The target is a SnoaL-like domain-containing protein.

Target sequence: MTRTDLHSDALPSTVRGFLAAGTVHDADTASSFLTADVVVVDQDETFRGRDEVHAFLRDAGSEFEYTTEQTGARRVDDDHWVVTLRLEGTFPGGVAELDYRFTLRAGLIAELVIANHEA

Starting binder: DKLYSLDEVLSMLEEEAEKIFKKYNITEEQLEVYRELFNRYYNKIKGIEIFNEKEARRAVRRFKDMLRFYDQWVKRQQ

Folding the sequences together gives this model.
């Protein structure tokens, strides 16, 4: 079965809210969409629980100025979603693409895995 | 609590960069771009003489964020 890219309006409201908060660098609001026992994985590092994840969200991307554009989204199932983000900014090469893989539980984000997008 | 000198943190940053250098044939131009990144980051942290474990981990994580963009750029040029 072939997965289909989705427009941002098709994403769960929790995922949309989390991404929107990230765009304006609002770690407090972004954290409101997470389970208490949330796990984030990025660059071989794991952050567990709201306090560690809040600190991660506050620091993420702070070394460069960039814009973020959603360039893809797909539903794996009702509780697993993948969003592709294109970043453009002041870092080497000027462009990067990341995949955000969300696992939901009871409508909140229980796990987020961030990785380089593989074409 | 374990403490780290600035020199120890800088060594940890270089260890992260070496992981990238092992993956690719780095050109002289690409190495020059890395040096500019490292120097820019060094200038941000050079005023800190002592790091506790949390601060050292945070410093390395922030540098790794810079390195992921460098990594993707170098990879595209292979």
């Amino acid at each position: 079965m072939t997965r289909t890219d989705l427009h941002s309006d098709a994403l769960p409201s929790t995922v949309r809210g989390f991404l929107a908060a990230g765009t304006v660098h609002d770690a407090d609001t972004a954290s409101s969409f997470l389970t208490a026992d949330v796990v984030v994985v990025d660059q071989d590092e794991t952050f567990r629980g709201r306090d560690e994840v809040h600190a991660f969200l506050r620091d993420a991307g702070s070394e460069f100025e960039y814009t973020t554009e959603q360039t893809g989204a797909r539903r794996v199932d009702d509780d697993h979603w993948v969003v592709t983000l294109r970043l453009e900014g002041t870092f080497p090469g000027g462009v990067a693409e990341l995949d955000y893989r969300f696992t939901l539980r009871a409508g909140l984000i229980a796990e987020l895995v961030i990785a380089n997008h593989e074409a | 609590d374990k403490l780290y000198s600035l020199d120890e943190v800088l060594s940890m940053l270089e260890e992260e960069a070496e992981k990238i250098f092992k993956k690719y044939n780095i050109t002289e131009e690409q190495l020059e771009v890395y040096r500019e990144l490292f120097n820019r980051y060094y200038n941000k942290i050079k005023g800190i003489e002592i790091f506790n474990e949390k601060e050292a981990r945070r410093a390395v994580r922030r540098f790794k964020d810079m390195l992921r963009f460098y990594d993707q750029w170098v990879k595209r040029q292979q």

Every structure and binding outcome here comes from a prediction, and none was measured.

For the E49P+F69P mutant, the predicted strength of binding grew over that of the starting design. Binder position 49, in a loop, made no lasting contact either way. In helix 3, Phe69 had rested against the target's Phe64, Leu87, Phe91 and Ala96. Proline kept only the phenylalanines, while the binder's Tyr70 settled onto the target's Pro92. Proline usually strains a helix, so the gain is hard to explain, and neither mutation can be credited alone. This mutant became the template, the best design so far, on which further mutations were made.

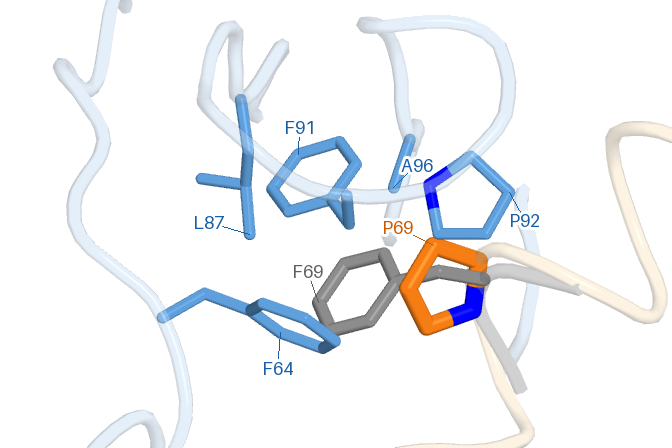
F69P beside the target's Phe64, Leu87, Phe91, Pro92 and Ala96, with the old side chain gray, the new one orange and target residues blue. The close-ups each come from a single predicted structure, whose polar contacts are dashed; only those that persist from model to model count as bonds in the text.

A17G+M66G left the binder's modelled hold on the target tighter. Position 17, in helix 1, stayed clear of the target. Met66 in helix 3 had lain against the target's Glu63 and Phe64, whereas glycine only grazed Phe64 and Pro92. Some hydrophobic packing disappeared, but the binder's Arg40 gained a salt bridge to Glu63 and its Arg68 reached the target's Asn116. Removing bulk may have let the helices sit differently. Both mutations joined the template.

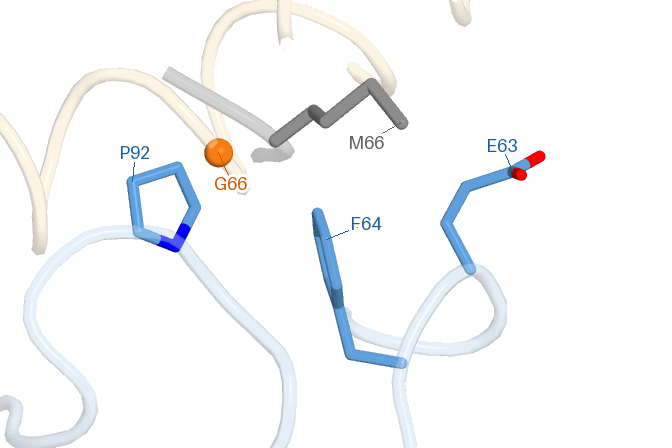
M66G with the target's Glu63, Phe64 and Pro92.

Q72Y+R76E raised the flag of a large predicted affinity loss, and no reliable binding pose emerged. In helix 3, Gln72 had hydrogen-bonded to the target's Asn116 and the backbone of Glu97, while Arg76 only skimmed Gly93 and Val95. Tyrosine probably could not reproduce the amide's bonds, and glutamate added negative charge near an acidic surface.

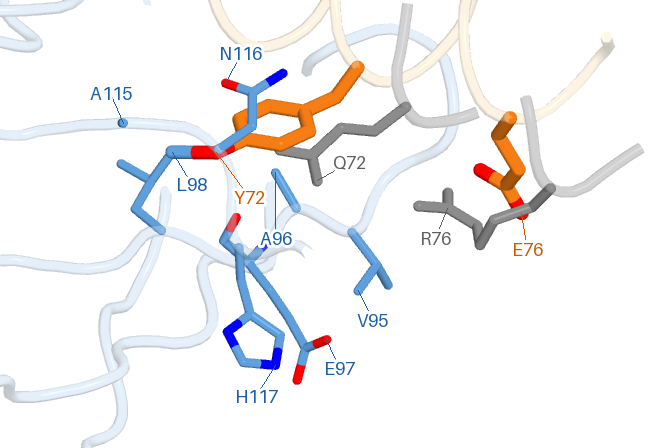
Q72Y and R76E with the target's stretches from Val95 to Leu98 and Ala115 to His117.

With R61K in place, the binder was predicted to bind far more loosely. Arg61 in helix 3 had paired with the target's Glu45 and lain on Phe47. Lysine paired with Asp42 instead and still touched Phe47, but the binder's Arg40 lost its bridge to Glu63 and its Asp65 lost a bond to the target's Gly61 backbone. Positive charge alone was evidently not enough, and arginine's broad, flat tip may matter.

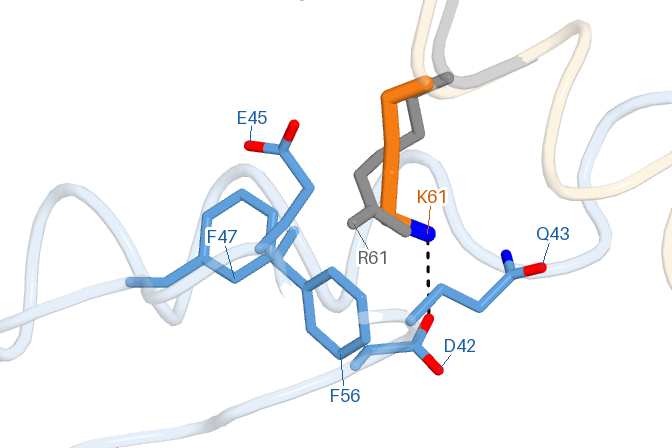
R61K among the target's Asp42, Gln43, Glu45, Phe47 and Phe56.

The binder bearing D65N+K75P fell far short of the template in the prediction, with no trustworthy pose. Asp65 had hydrogen-bonded to the target's Gln43 and Gly61 backbone, despite the like charge of nearby Asp42, and Lys75 had paired with the target's Glu118. Proline removed that positive charge and may have distorted helix 3, so the milder asparagine swap cannot be judged separately.

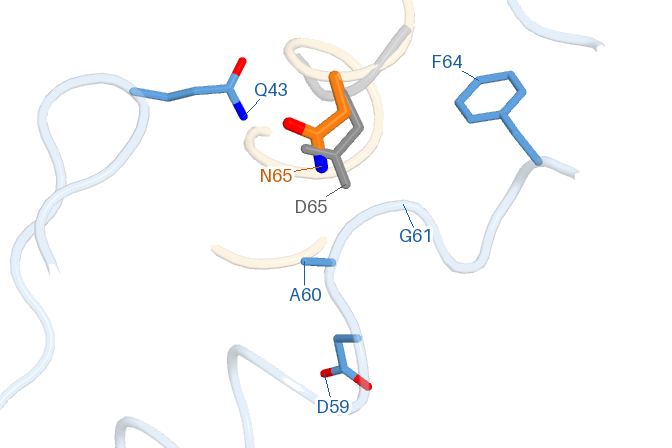
D65N, overlaid on the earlier pose, near the target's Gln43, Asp59, Gly61 and Phe64.

The R61K+Y70F form was expected to grip the target much less tightly. Phenylalanine at binder position 70 sat on the target's Pro92 just as tyrosine had, while Lys61 again switched to Asp42 and the same Arg40 and Asp65 links broke. Since R61K had already caused a large drop alone, it was the likelier cause.

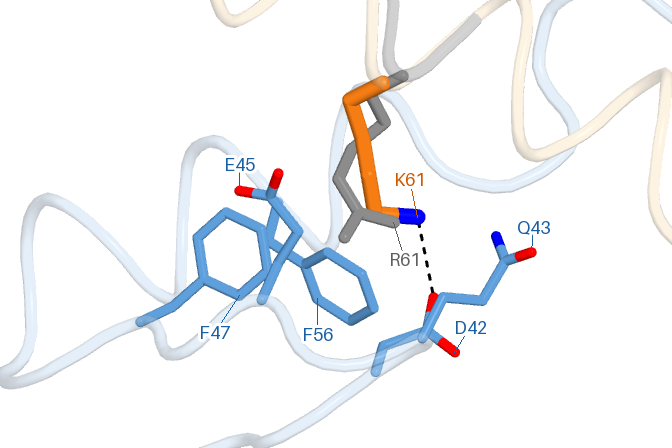
R61K with the target's Asp42, Gln43, Glu45, Phe47 and Phe56.

For the K64S mutant, computed binding strength shrank sharply. Lys64 in helix 3 had lain along the target's Gln43 and hydrogen-bonded to its backbone. Serine hardly reached that residue, and the binder's Arg40 again lost its bridge to Glu63. This single change suggests that position 64 needs length, positive charge or both.

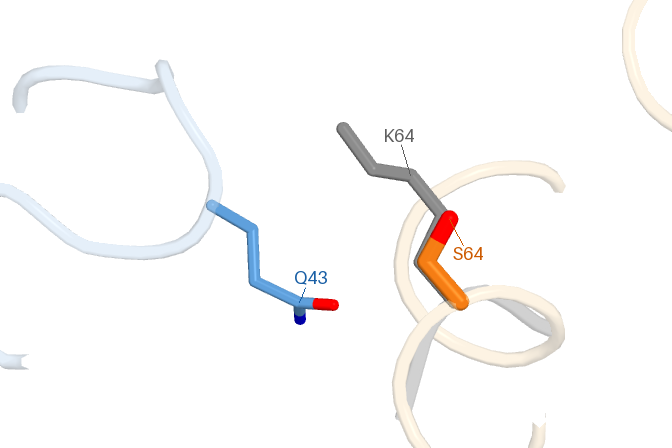
K64S beside the target's Gln43.

L37F+G66P left the predicted hold far looser, and the binder could not be placed with any certainty. Leu37 in helix 2 had rested on the target's Pro92, which Gly66 also brushed. A larger ring could have crowded that spot, or another proline, so near Pro69, could have bent helix 3 too far.

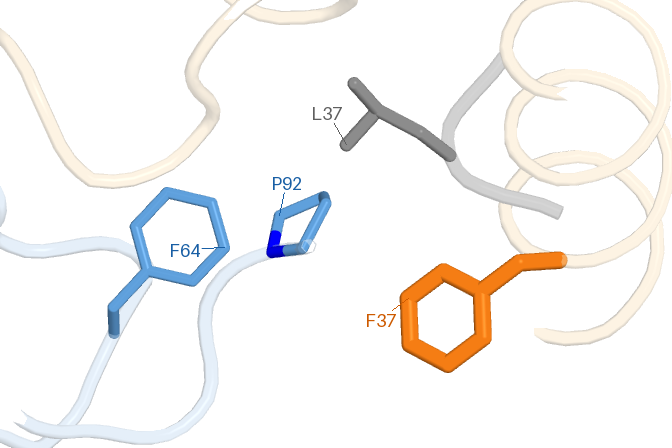
L37F, superposed on the earlier pose, with the target's Phe64 and Pro92.

R62Y+D65Y was flagged for a steep loss of modelled affinity. Arg62 in helix 3 had bonded to the target's Ser62 and paired with Glu63, and Asp65 had bonded to Gln43 and Gly61. The tyrosines merely leaned on the target's Asp59 and Ala60, and the binder's Arg40 bridge broke too. Trading directed polar bonds for bulky rings seemed a poor fit for this loop.

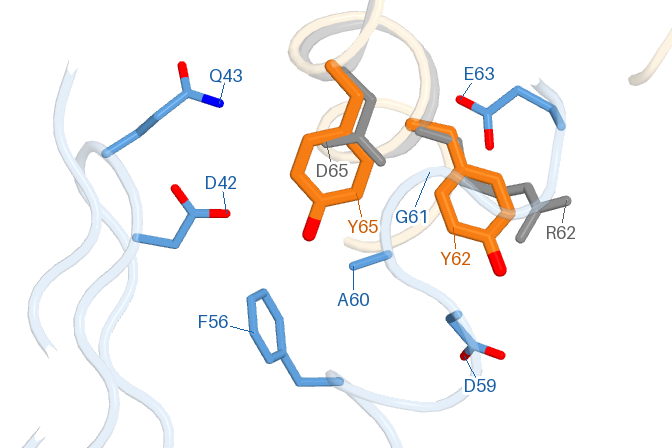
D65Y and R62Y near the target's Asp42, Gln43, Asp59, Ala60 and Glu63.

Once L37E+R68A was introduced, the binder was computed to bind much more loosely and had no dependable pose. Arg68 in helix 3 had paired with the target's Asp42 while stretching across Gln43, Leu98 and Asn116. Alanine offers neither that charge nor that reach. Glutamate at binder position 37 also replaced a hydrophobic partner of the target's Pro92 with a charge, so either mutation could have been responsible.

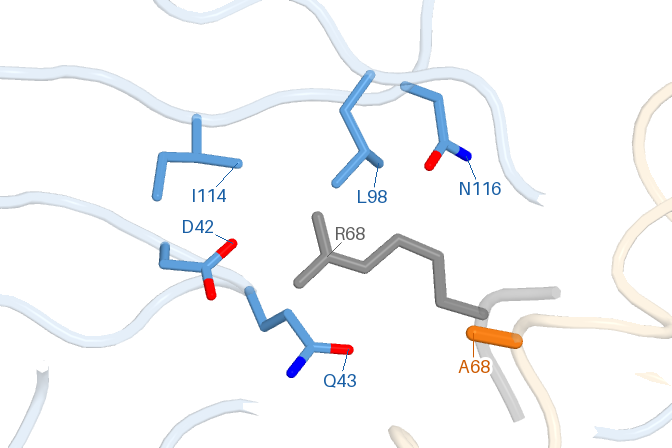
R68A, laid over the earlier pose, with the target's Asp42, Gln43, Leu98, Ile114 and Asn116.

The binder carrying L37F+D65A performed far below the template in the model. Phe37 touched the target's Phe64 as well as Pro92, so the ring could be accommodated. Ala65, however, lost aspartate's hydrogen bonds to Gln43 and Gly61, and the binder's Arg40 gave up both its salt bridge and its backbone bond to Glu63. The extra packing apparently did not make up for those polar links.

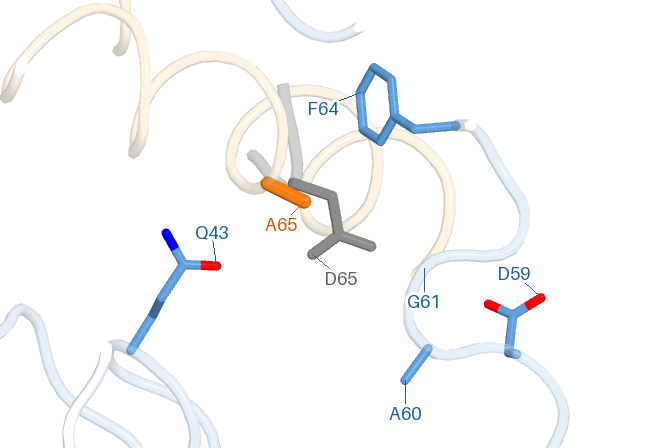
D65A with the target's Gln43, Asp59, Ala60, Gly61 and Phe64.

The Y41M form was predicted to grip the target more tightly. Tyr41 in helix 2 had pressed on the target's Glu63 and Phe64, while methionine only brushed Glu63, and the binder's Arg62 lost its bond to the target's Ser62. Those losses do not explain a gain, though a slimmer, flexible side chain may have eased crowding against this loop. Met41 was carried into the template.

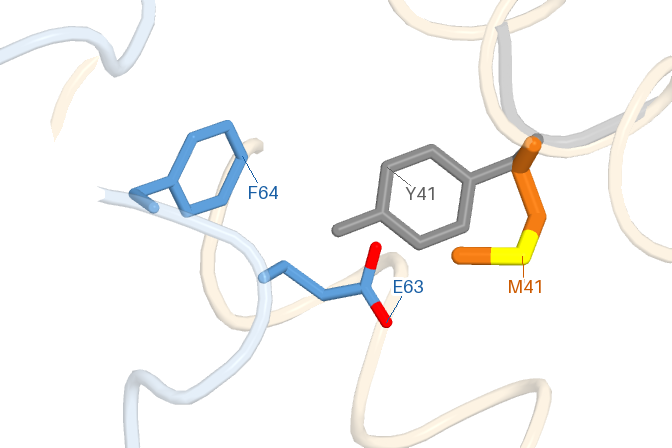
Y41M next to the target's Glu63 and Phe64.

For the R62I+Q72M mutant, expected binding strength dropped a long way. Ile62 touched the target's Glu63 and Phe64 but could not form arginine's salt bridge. Met72 kept contact with the target's Ala96 and lost glutamine's bonds to Glu97 and Asn116. As with the earlier tyrosine at 72, a companion mutation clouded the cause, but both results pointed to the value of the amide.

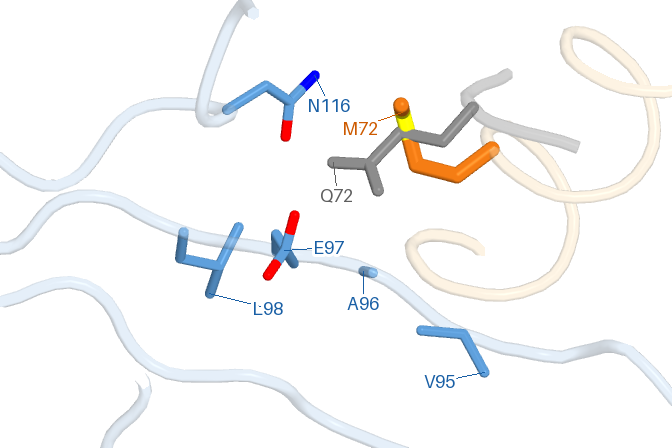
Q72M with the target's Val95, Ala96, Glu97, Leu98 and Asn116.

R58N+D65R left the computed hold much looser. Arg58 in helix 3 had paired with the target's Asp59, whereas asparagine made no lasting contact. Arg65 reached Asp59 instead, bonding to its backbone, but abandoned the target's Gln43 and Gly61. Even on this acidic surface, an arginine at 65 did not appear to replace what was lost.

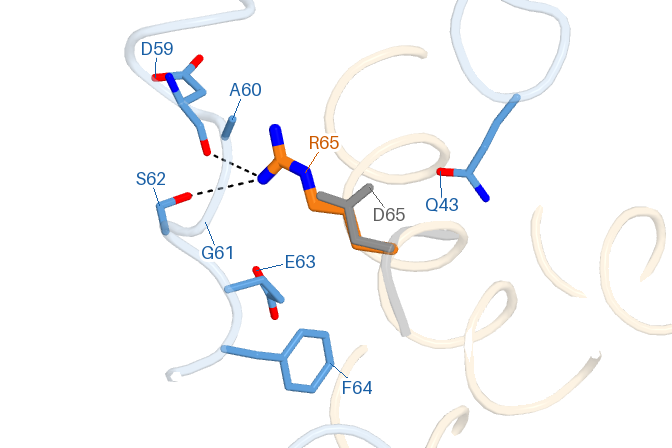
D65R with the target's Gln43 and the stretch from Asp59 to Phe64.

The flag on M41Y+G66L was a large predicted fall in affinity. The restored Tyr41 leaned on the target's Glu63, and Leu66 filled in against Glu63 and Phe64, much as methionine had at the start. The binder's Asp65 lost its bond to the target's Gly61. Undoing Y41M probably cost something by itself, and added bulk at 66 may have pushed the loop out of reach.

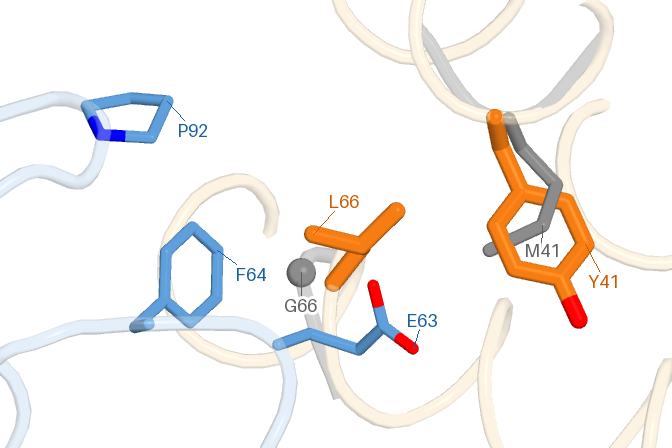
G66L and M41Y against the target's Glu63, Phe64 and Pro92.

With K64V+R68E installed, the modelled binder bound far more loosely, and its placement became uncertain. Valine could not supply Lys64's hydrogen bond to the target's Gln43 backbone. Glutamate put a negative charge where Arg68 had paired with the target's Asp42, which would likely turn attraction into repulsion.

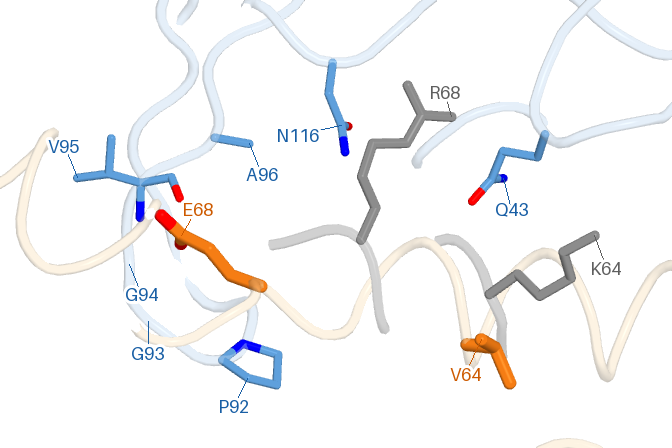
R68E and K64V, overlaid on the earlier pose, with the target's Gln43, Pro92, Val95, Ala96 and Asn116.

The binder bearing R61W+R62K was predicted to perform about like the template, which stayed unchanged. Arg61, by then paired with both Asp42 and Glu45 on the target, gave way to a tryptophan that hydrogen-bonded to Asp42 and spread over Phe47, Phe56 and their neighbors. Lys62 traded the Glu63 salt bridge for bonds to the target's Ser62 and Asp59 backbone. Broad packing may have offset the lost charge pairs, suggesting that a flat hydrogen-bond donor suits position 61.

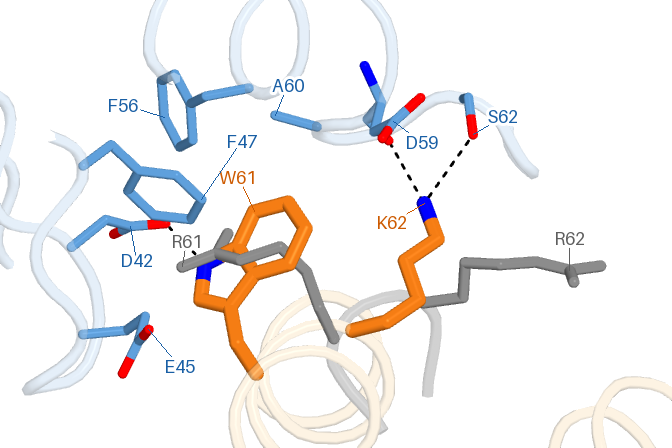
R61W and R62K among the target's Asp42, Glu45, Phe47, Phe56, Asp59 and Ser62.

The R62K+R68I form gripped far less tightly in the prediction and yielded no credible pose. Lys62 kept the charge that had faced the target's Glu63, but isoleucine could not pair with Asp42 as Arg68 had. Because Lys62 had been tolerated alongside Trp61, losing Arg68 was the more plausible cause.

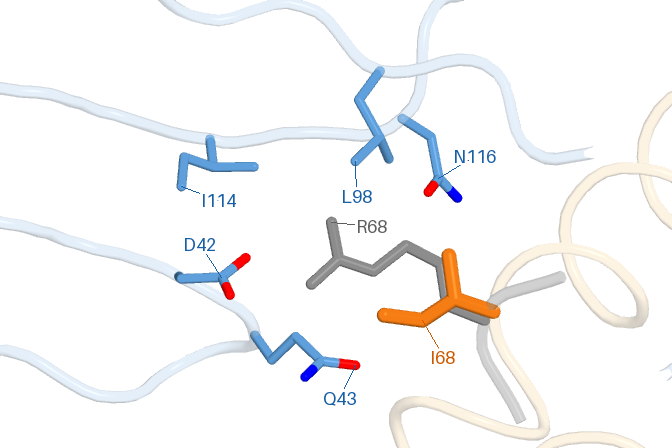
R68I, superposed on the earlier pose, with the target's Asp42, Gln43, Leu98, Ile114 and Asn116.

The best design overall carried A17G+Y41M+E49P+M66G+F69P. Its predicted binding was far stronger than the starting design's, and its interface was modelled with confidence.

Final binder: DKLYSLDEVLSMLEEEGEKIFKKYNITEEQLEVYRELFNRMYNKIKGIPIFNEKEARRAVRRFKDGLRPYDQWVKRQQ

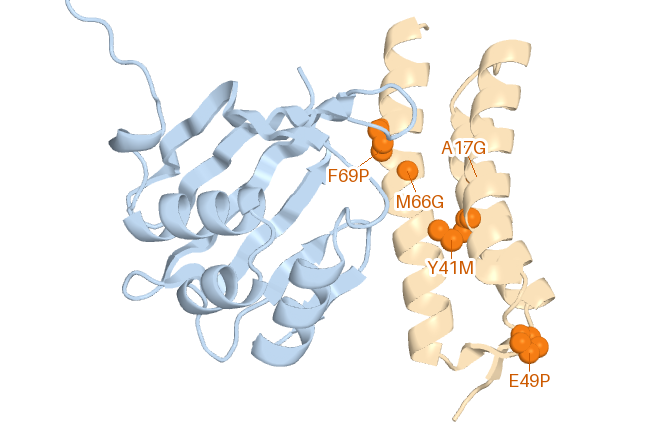
The final complex, with the target pale blue, the binder pale orange and side chains that differ from the start as orange spheres.

Against this target, the predictions favor long, positive binder side chains facing its acidic residues: Arg40, Lys44 and Arg62 at Glu63, Arg57 at Glu45, Arg58 at Asp59, Arg68 at Asp42 and Lys75 at Glu118. Position 61, over the target's Phe47 and Phe56, seems to want a broad, flat donor such as arginine, or perhaps tryptophan. The binder's Lys64 and Asp65 supply hydrogen bonds around the target's Gln43 and Gly61, and its Gln72 does the same at Glu97 and Asn116.

Beside the target's Glu63 and Phe64, the predictions favor less bulk, with methionine at binder position 41 and glycine at 66. The binder's Leu37, Pro69, Tyr70 and Trp73 cover the target's loop from Phe91 to Gly93. The models argue most directly against lysine at 61 and serine at 64. They also discourage replacing Asp65, Arg68 or Gln72 and enlarging Gly66, though those changes were only tested in pairs.